# A nanobody interface on a LysM domain-containing protein

A site built from strands and their flanking loops asks a binder to cover nonpolar surface while satisfying nearby charges and exposed backbone groups that would otherwise bond to water. Here the site belongs to a LysM domain-containing protein from Eubacteriales, and the binder is a nanobody. All structures, and all judgments of whether a substitution helps, harms or leaves binding alone, are computed rather than measured.

Target sequence: MKYTIKKGDTLARISYRFKTPLKSIIYANNITSPDTINVGDTIIIPDEQDNPFAIEIITKNRILKLLSNDKVLKEYSVAVGKPSTPTPKGSWTIIKKGLWGEQFGGYFMQLSVPWGIYGIHGTNKPWSIGTRASNGCIRMYSNQAAEVYSIIPLNTPVLIY

Starting nanobody: EVQLLESGGGEVQPGGSLRLSCAASGFTLSRYYMSWYRQAPGKQREWVSVIYTSGRTVYAESVKGRFTISRDNAKNTLYLQMSSLRAEDTAVYYCAKLGRGRSGGGNYWGQGTLVTVKP

Folding the sequences together gives this model.
Amino acid sequence: MKYTIKKGDTLARISYRFKTPLKSIIYANNITSPDTINVGDTIIIPDEQDNPFAIEIITKNRILKLLSNDKVLKEYSVAVGKPSTPTPKGSWTIIKKGLWGEQFGGYFMQLSVPWGIYGIHGTNKPWSIGTRASNGCIRMYSNQAAEVYSIIPLNTPVLIY
Amino acid sequence: EVQLLESGGGEVQPGGSLRLSCAASGFTLSRYYMSWYRQAPGKQREWVSVIYTSGRTVYAESVKGRFTISRDNAKNTLYLQMSSLRAEDTAVYYCAKLGRGRSGGGNYWGQGTLVTVKP
Repeated sequence: MKYTIKKGDTLARISYRFKTPLKSIIYANNITSPDTINVGDTIIIPDEQDNPFAIEIITKNRILKLLSNDKVLKEYSVAVGKPSTPTPKGSWTIIKKGLWGEQFGGYFMQLSVPWGIYGIHGTNKPWSIGTRASNGCIRMYSNQAAEVYSIIPLNTPVLIY
Repeated sequence: EVQLLESGGGEVQPGGSLRLSCAASGFTLSRYYMSWYRQAPGKQREWVSVIYTSGRTVYAESVKGRFTISRDNAKNTLYLQMSSLRAEDTAVYYCAKLGRGRSGGGNYWGQGTLVTVKP
């Protein structure tokens, strides 16, 4: 949704009122310090309808890029699928999110791949990050998976190439 | 209703060029991520290129430098300019609109247009 800043607003109060994680609001609006927001400014509060986020996963480089308004905000090292079980290239969306346990390393973000269950998630195998080690899912350090999980809504576009 | 109609396919010699078109109706093309995919006989459909709402473009490694995705927002039409064509580019080419929702696949597809690069 779009929201106009009013006198007395803080990002923390807006985050609480609209049940939207603070980092999601900060990254959606490219806020670098609290003094960059002013009364009368219009900001995006991310949701499935007004979603400024996208993810690019570059399998050759084992990198995940988080984009806001089509500009790269952050890059993360990831593990991708082994050559025998490759990560599925294409344009996908996040269709489901779950705080699953050690089986998936936590913070599972399911892709819209029609022939199998693939996702972006944390890992209990952090030594595998930067390699082709998975059965097709995208592994992240679990703290970085938690960050991305907290930021993106459902239907966030994911390009894997 | 979302409709995507591909055209411009045909036979071409190696090294030749073709321009594919995808006429879109039922939505404003520039408000969505739009992609080209292709499917060779007996193979899985593979992603070729995407254009973002901002105009950012990304290409599969196999076509980078040879193919150009573009759009004409006034005509609500997506294009794929293909050059330096090779036998391995022979496929049915599909225009795709990235869909919303929780169902698998997530894309809306056209019927496709056949590109044949003669050996």

Numbering is sequential along each chain, not by an antibody scheme. Each variant is made from, and compared with, the best design so far, called the parent.

Initially, binder W47, V50 and V58 cover a patch formed by target L159 and Y161, while binder L98 lies against target S91, W92, T93 and P157. CDR2 meets the acidic target residues E56 and D70, and CDR3 reaches target E48 and N155.

## The central patch and its acidic borders

N to H at position 107 leaves predicted binding about the same. This CDR3 asparagine only grazes target S91, whereas histidine hydrogen-bonds to its backbone and rests against target W92. The added contacts bring no clear advantage, and the parent is kept.

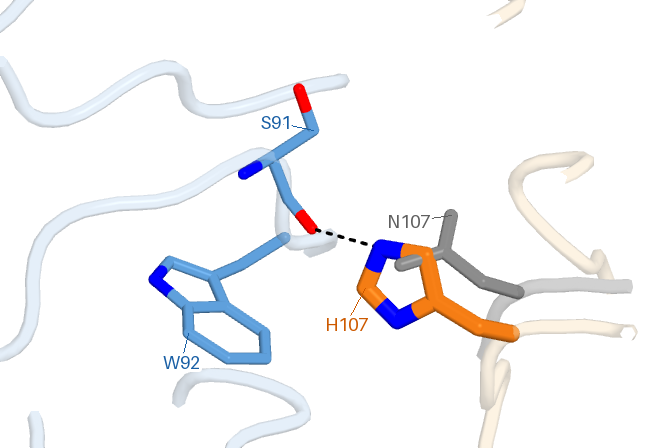
N to H at position 107 beside target S91 and W92, with the old side chain gray, the new one orange and target residues blue. Dashes in these pictures mark polar contacts in a single prediction; the discussion ignores those that don't recur across predictions.

Y to F at position 52 with S to D at position 54 gives a far poorer predicted binder. In the parent's CDR2, Y52 hydrogen-bonds to target E56 and S54 to target D70. The variant cannot be placed reliably. Repulsion between the new aspartate and target D70 is plausible, although neither substitution is tested alone.

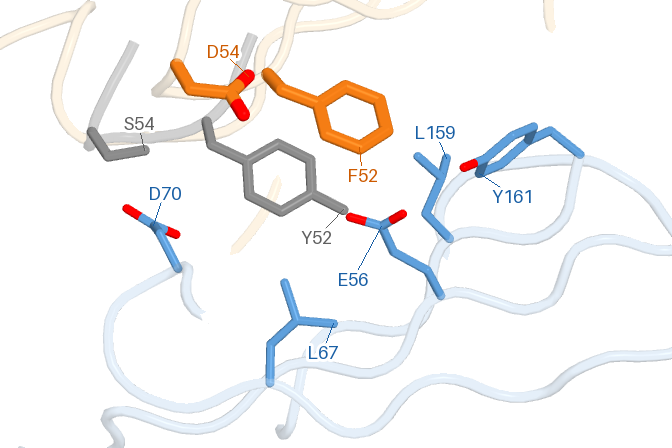
Y to F at position 52 and S to D at position 54, near target E56, L67 and D70.

V to Q at position 58, L to K at position 98 and R to M at position 102 together rank far worse. The parent's V58 and L98 supply nonpolar packing, and its R102 forms a salt bridge with target E48. No dependable pose emerges, perhaps because polar groups enter packed surfaces just as a charge pair disappears.

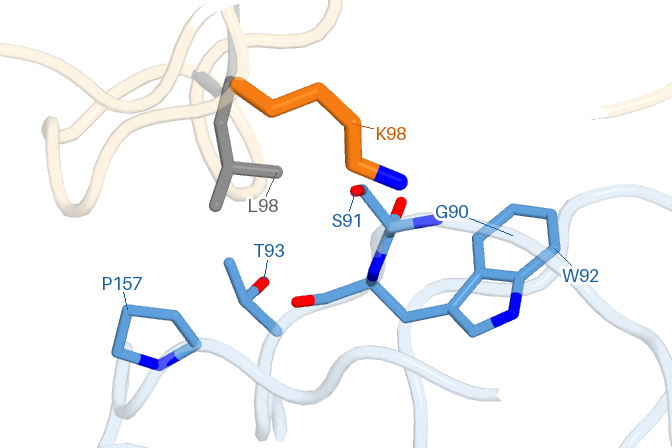
L to K at position 98, overlaid on the parent's pose, with target S91, W92, T93 and P157.

R to F at position 102 with G to A at position 105 is computed to be unfavorable. Phenylalanine gives up the arginine's salt bridge to target E48 and its packing against target I95. Alanine loses the glycine's faint contacts with target W92, S112 and P114. Neither finds a stable partner, so CDR3 may be less well anchored.

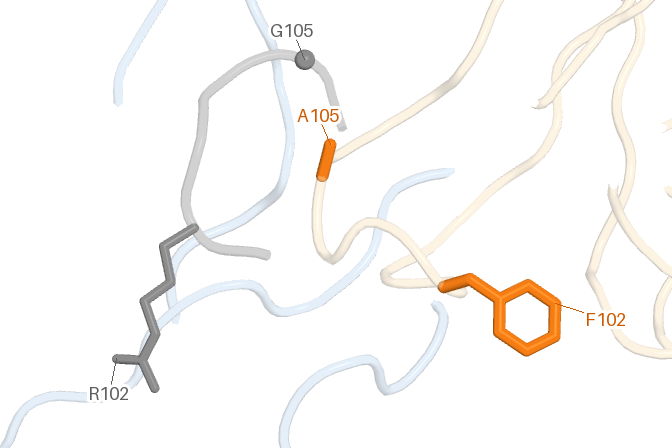
R to F at position 102 and G to A at position 105, with the parent overlaid on the variant's pose.

With Y to K at position 33, Y to Q at position 52 and L to G at position 98, predicted binding is much weaker. The parent's Y33, in CDR1, contacts target A54, P157 and D70, while its Y52 and L98 cover neighboring surface. The variant has no trustworthy pose, possibly because two rings and a branched side chain are removed at once.

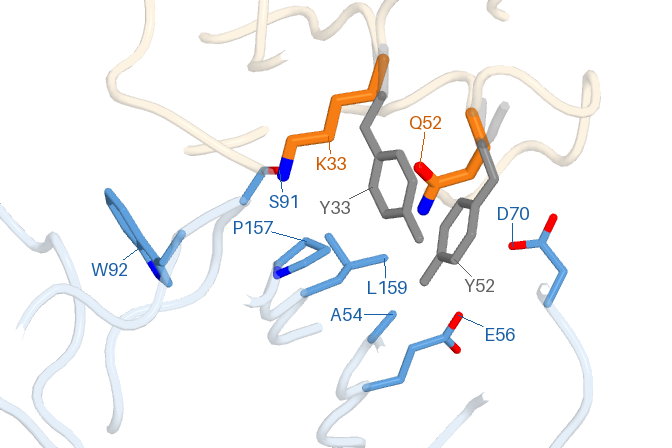
Y to K at position 33 and Y to Q at position 52, near target A54, E56, D70 and P157.

## CDR3 and the surface around target T93

T to K at position 53, R to Y at position 100 and G to A at position 104 yield a better predicted binder. Binder R100 only skims target E48, Q49 and N155, whereas tyrosine settles against target T93 and N155. Binder positions 53 and 104 remain marginal contacts. The ring's broad face may explain the gain, but its contribution is not isolated. All three substitutions pass into the new parent.

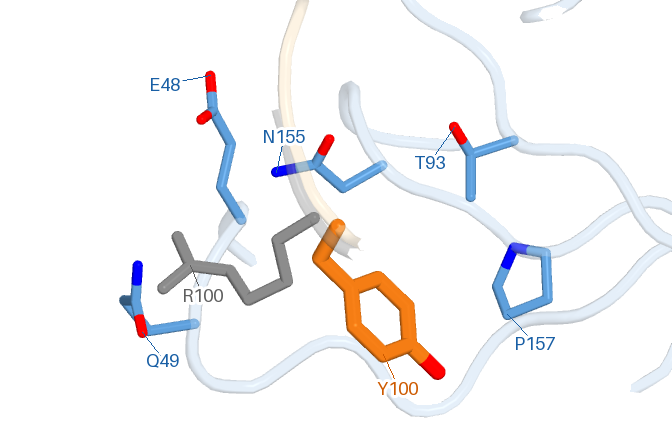
R to Y at position 100, with target E48, Q49, T93 and N155.

L to Y at position 98 ranks worse. Tyrosine retains the leucine's packing partners and adds hydrogen bonds to target S91 and the backbone of target W92 and V158, yet binder Y100 loses its packing against target T93. The bulkier residue may disturb the surrounding loop more than the new bonds repay.

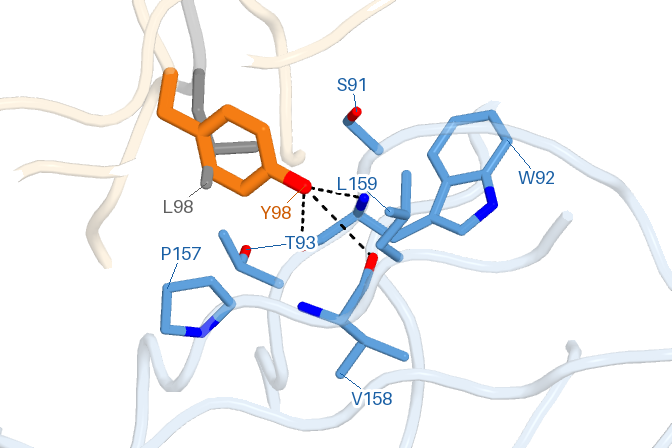
L to Y at position 98, among target S91, W92, T93, P157 and V158.

With R to T at position 102 and G to T at position 105, the modelled interface deteriorates. The salt bridge to target E48 disappears, as does a backbone-to-backbone hydrogen bond between binder G105 and target S112. Both threonines make only glancing contacts. Threonine lacks arginine's reach and charge, and its branching may restrict a backbone that glycine leaves free.

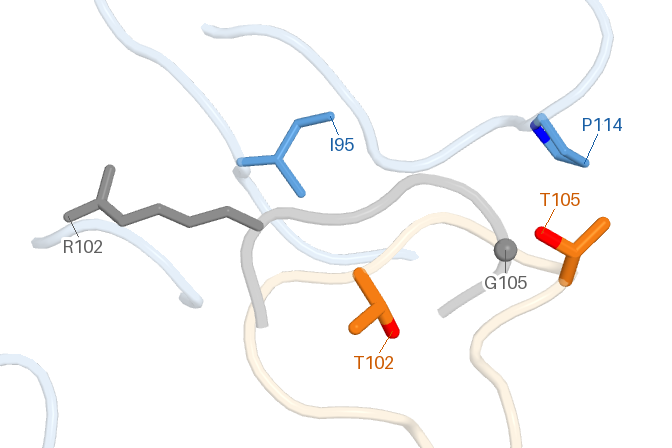
R to T at position 102 and G to T at position 105 near target I95 and P114, with the parent overlaid on the variant's pose.

## CDR2 against target E56 and D70

S to H at position 54 is computed to be favorable. Histidine preserves the packing and backbone hydrogen bond with target D70 and extends to target N69. Binder G55 gains a backbone hydrogen bond to target D70, and binder R56 now rests against that aspartate, although it also nears the like-charged target K65. A closer fit of the whole loop seems to outweigh that repulsion, and the histidine is carried forward.

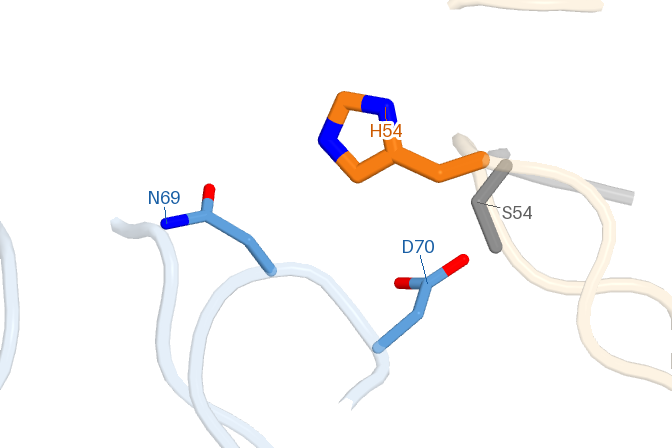
S to H at position 54, beside target N69 and D70.

Y to L at position 52 with G to Y at position 105 makes predicted binding stronger. Leucine gives up the hydrogen bond to target E56 and only brushes the surface, while binder Y105 has no lasting partner. The pose shifts, and the framework gains packing: binder Y37 with target W92, binder Q44 with target W115, and binder W47 with target K89. In exchange, binder W47 leaves target L159, and binder H54 loses its packing with target N69 and its backbone bond to target D70. The benefit probably comes from this reseating, and the variant becomes the parent.

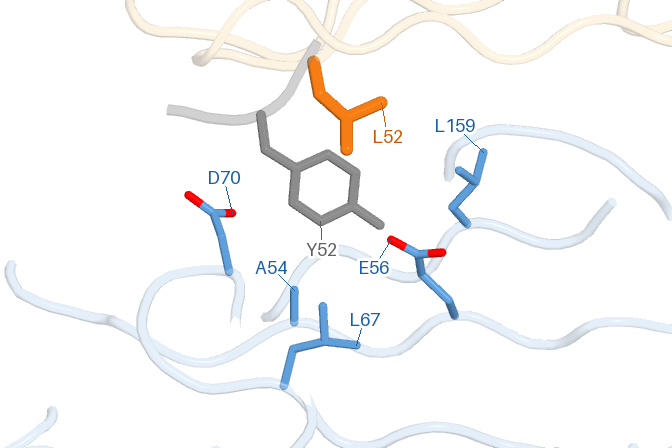
Y to L at position 52, with target E56, L67, D70 and L159.

## The CDR3 rim and the surface around target S91 and P157

A to S at position 104 ranks level with the parent, which is retained. Alanine lightly touches target N155, and serine makes no persistent contact, suggesting that its hydroxyl has little to engage.

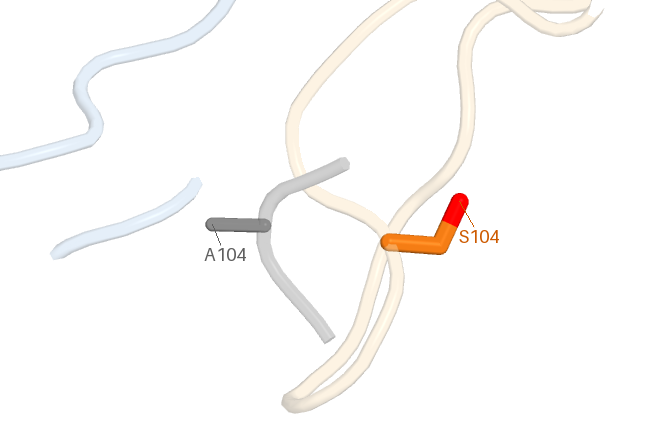
A to S at position 104, with the parent overlaid on the variant's pose.

G to Q at position 101 with G to S at position 106 is a poorer predicted binder. The backbone hydrogen bond from binder G101 to target N155 is lost, while serine, like the glycine it replaces, only grazes target T93 and S112. Glycine at 101 may permit a loop shape that glutamine disfavors.

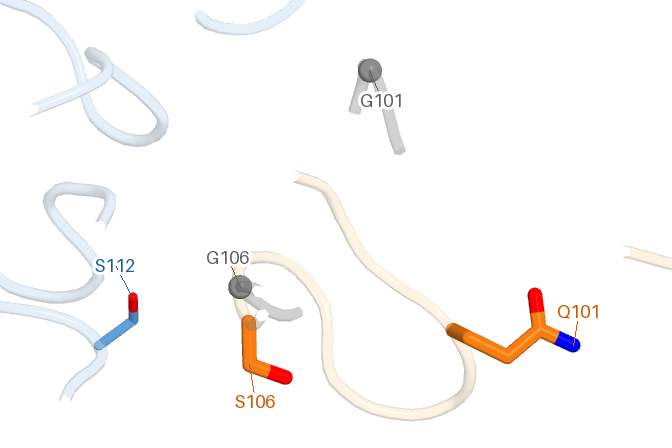
G to Q at position 101 and G to S at position 106 near target S112, with the parent overlaid on the variant's pose.

K to T at position 53, L to S at position 98 and N to Q at position 107 are together computed to be about neutral. Binder position 53 stays out of steady contact. Serine keeps the leucine's packing only with target W92, but hydrogen-bonds to the target S91 backbone. Glutamine preserves the bond that binder N107 now makes to that backbone and adds contacts with target W92 and S112. Polar bonding may offset lost packing, and the parent stands.

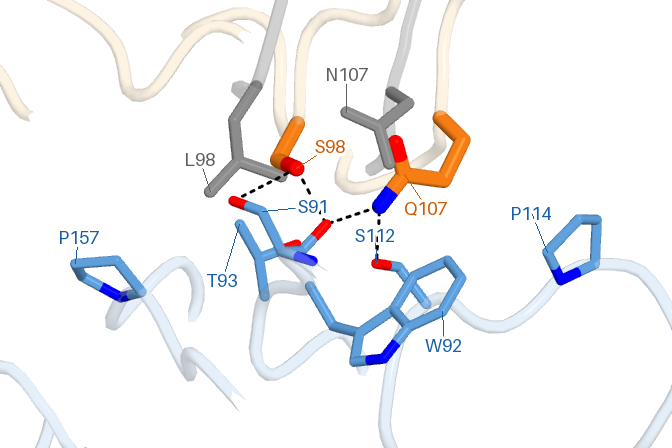
L to S at position 98 and N to Q at position 107, near target S91, W92 and S112.

K to T at position 53 and N to Q at position 107, with binder L98 left in place, rank worse. Threonine again has no stable contact, and glutamine bonds to the target S91 backbone and lies against target W92, so the contacts do not explain the decline. Comparison with the preceding variant suggests that serine at 98 helps in this background, perhaps by letting glutamine reach target S112.

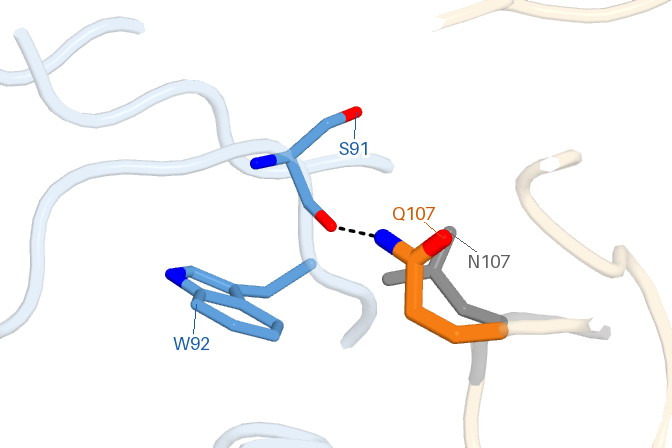
N to Q at position 107, beside target S91 and W92.

L to Y at position 98, made in the current parent, is computed to be strongly unfavorable. Tyrosine holds on to target T93 and P157 but loses target S91 and W92, with no compensating hydrogen bonds. The ring again appears too large for this position.

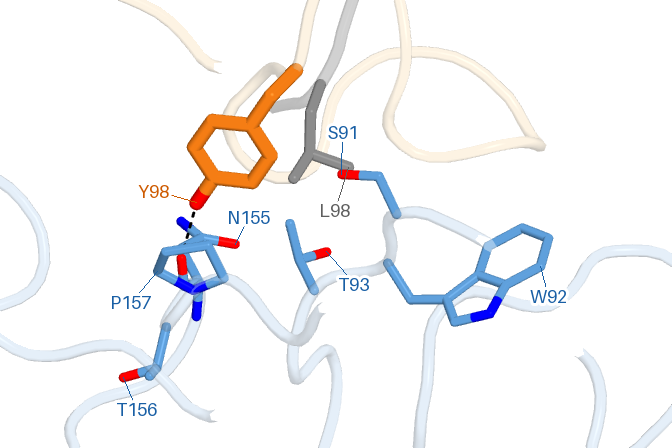
L to Y at position 98, with target S91, W92, T93 and P157.

With Y to F at position 33 and A to R at position 104, predicted binding is weaker. Phenylalanine meets target P157 as tyrosine does, arginine finds no stable partner, and binder V58 loses its packing against target L159. That distant loss suggests a small rearrangement, which cannot be assigned to either substitution.

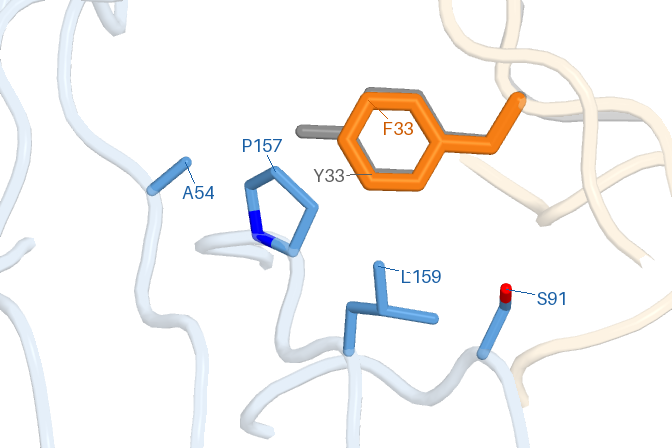
Y to F at position 33, near target A54, P157 and L159.

L to H at position 98, G to E at position 99 and N to D at position 107 give a far poorer predicted binder. The parent's L98 and N107 both engage target S91, and its G99 skims target N155. No reliable pose is found. Stripping water from two new carboxylates and a polar ring may be too costly.

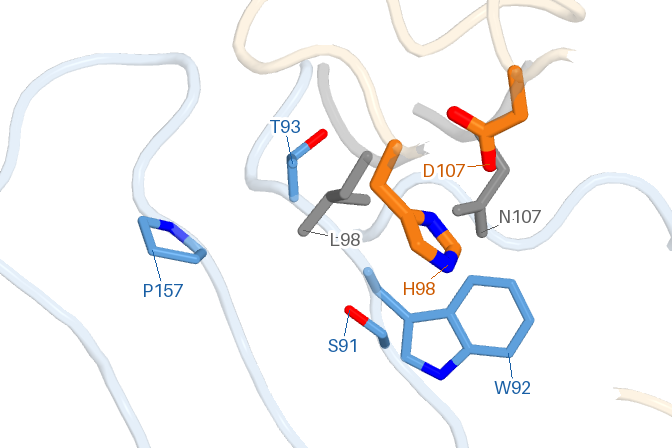
L to H at position 98 and N to D at position 107, with target S91, W92, T93 and P157.

## The interface as a whole

The best design carries K53, Y100, A104, H54, L52 and Y105. It ranks far better than the starting nanobody, and its interface is predicted with confidence.

Final nanobody: EVQLLESGGGEVQPGGSLRLSCAASGFTLSRYYMSWYRQAPGKQREWVSVILKHGRTVYAESVKGRFTISRDNAKNTLYLQMSSLRAEDTAVYYCAKLGYGRSAYGNYWGQGTLVTVKP

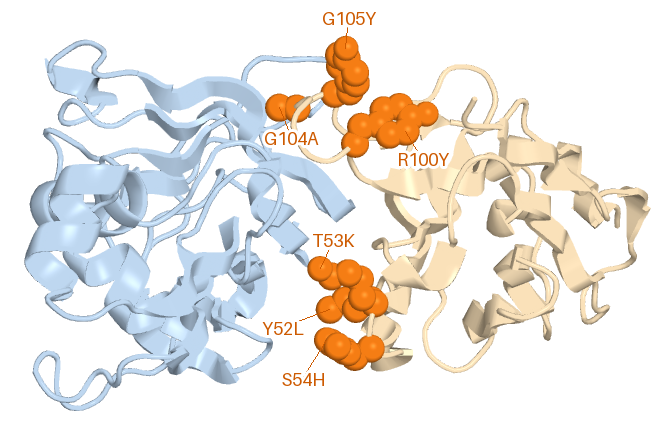
The final complex, with the target pale blue, the binder pale orange and side chains that differ from the start as orange spheres.

The predictions favor a broad aromatic and aliphatic face. Binder Y37 and W47 cover target K89 to W92 and Y161, binder V50 and V58 meet target L159, and binder Y33 meets target P157, although none is tested singly. Binder position 98 suits leucine, accepts serine in one combination and disfavors tyrosine in both parents tested.

At the edges, the predictions favor histidine at binder position 54 against target D70. The best design also retains binder R56 opposite target E56, binder G101 bonded to target N155, and binder N107 bonded to the target S91 backbone. Binder L52 and Y100 are supported only as parts of combinations. The models argue against combinations that put acid beside target D70, introduce charge around binder position 98, or remove binder G101 or R102. Extra hydrogen bonds alone do not ensure stronger predicted binding when the surrounding packing suffers.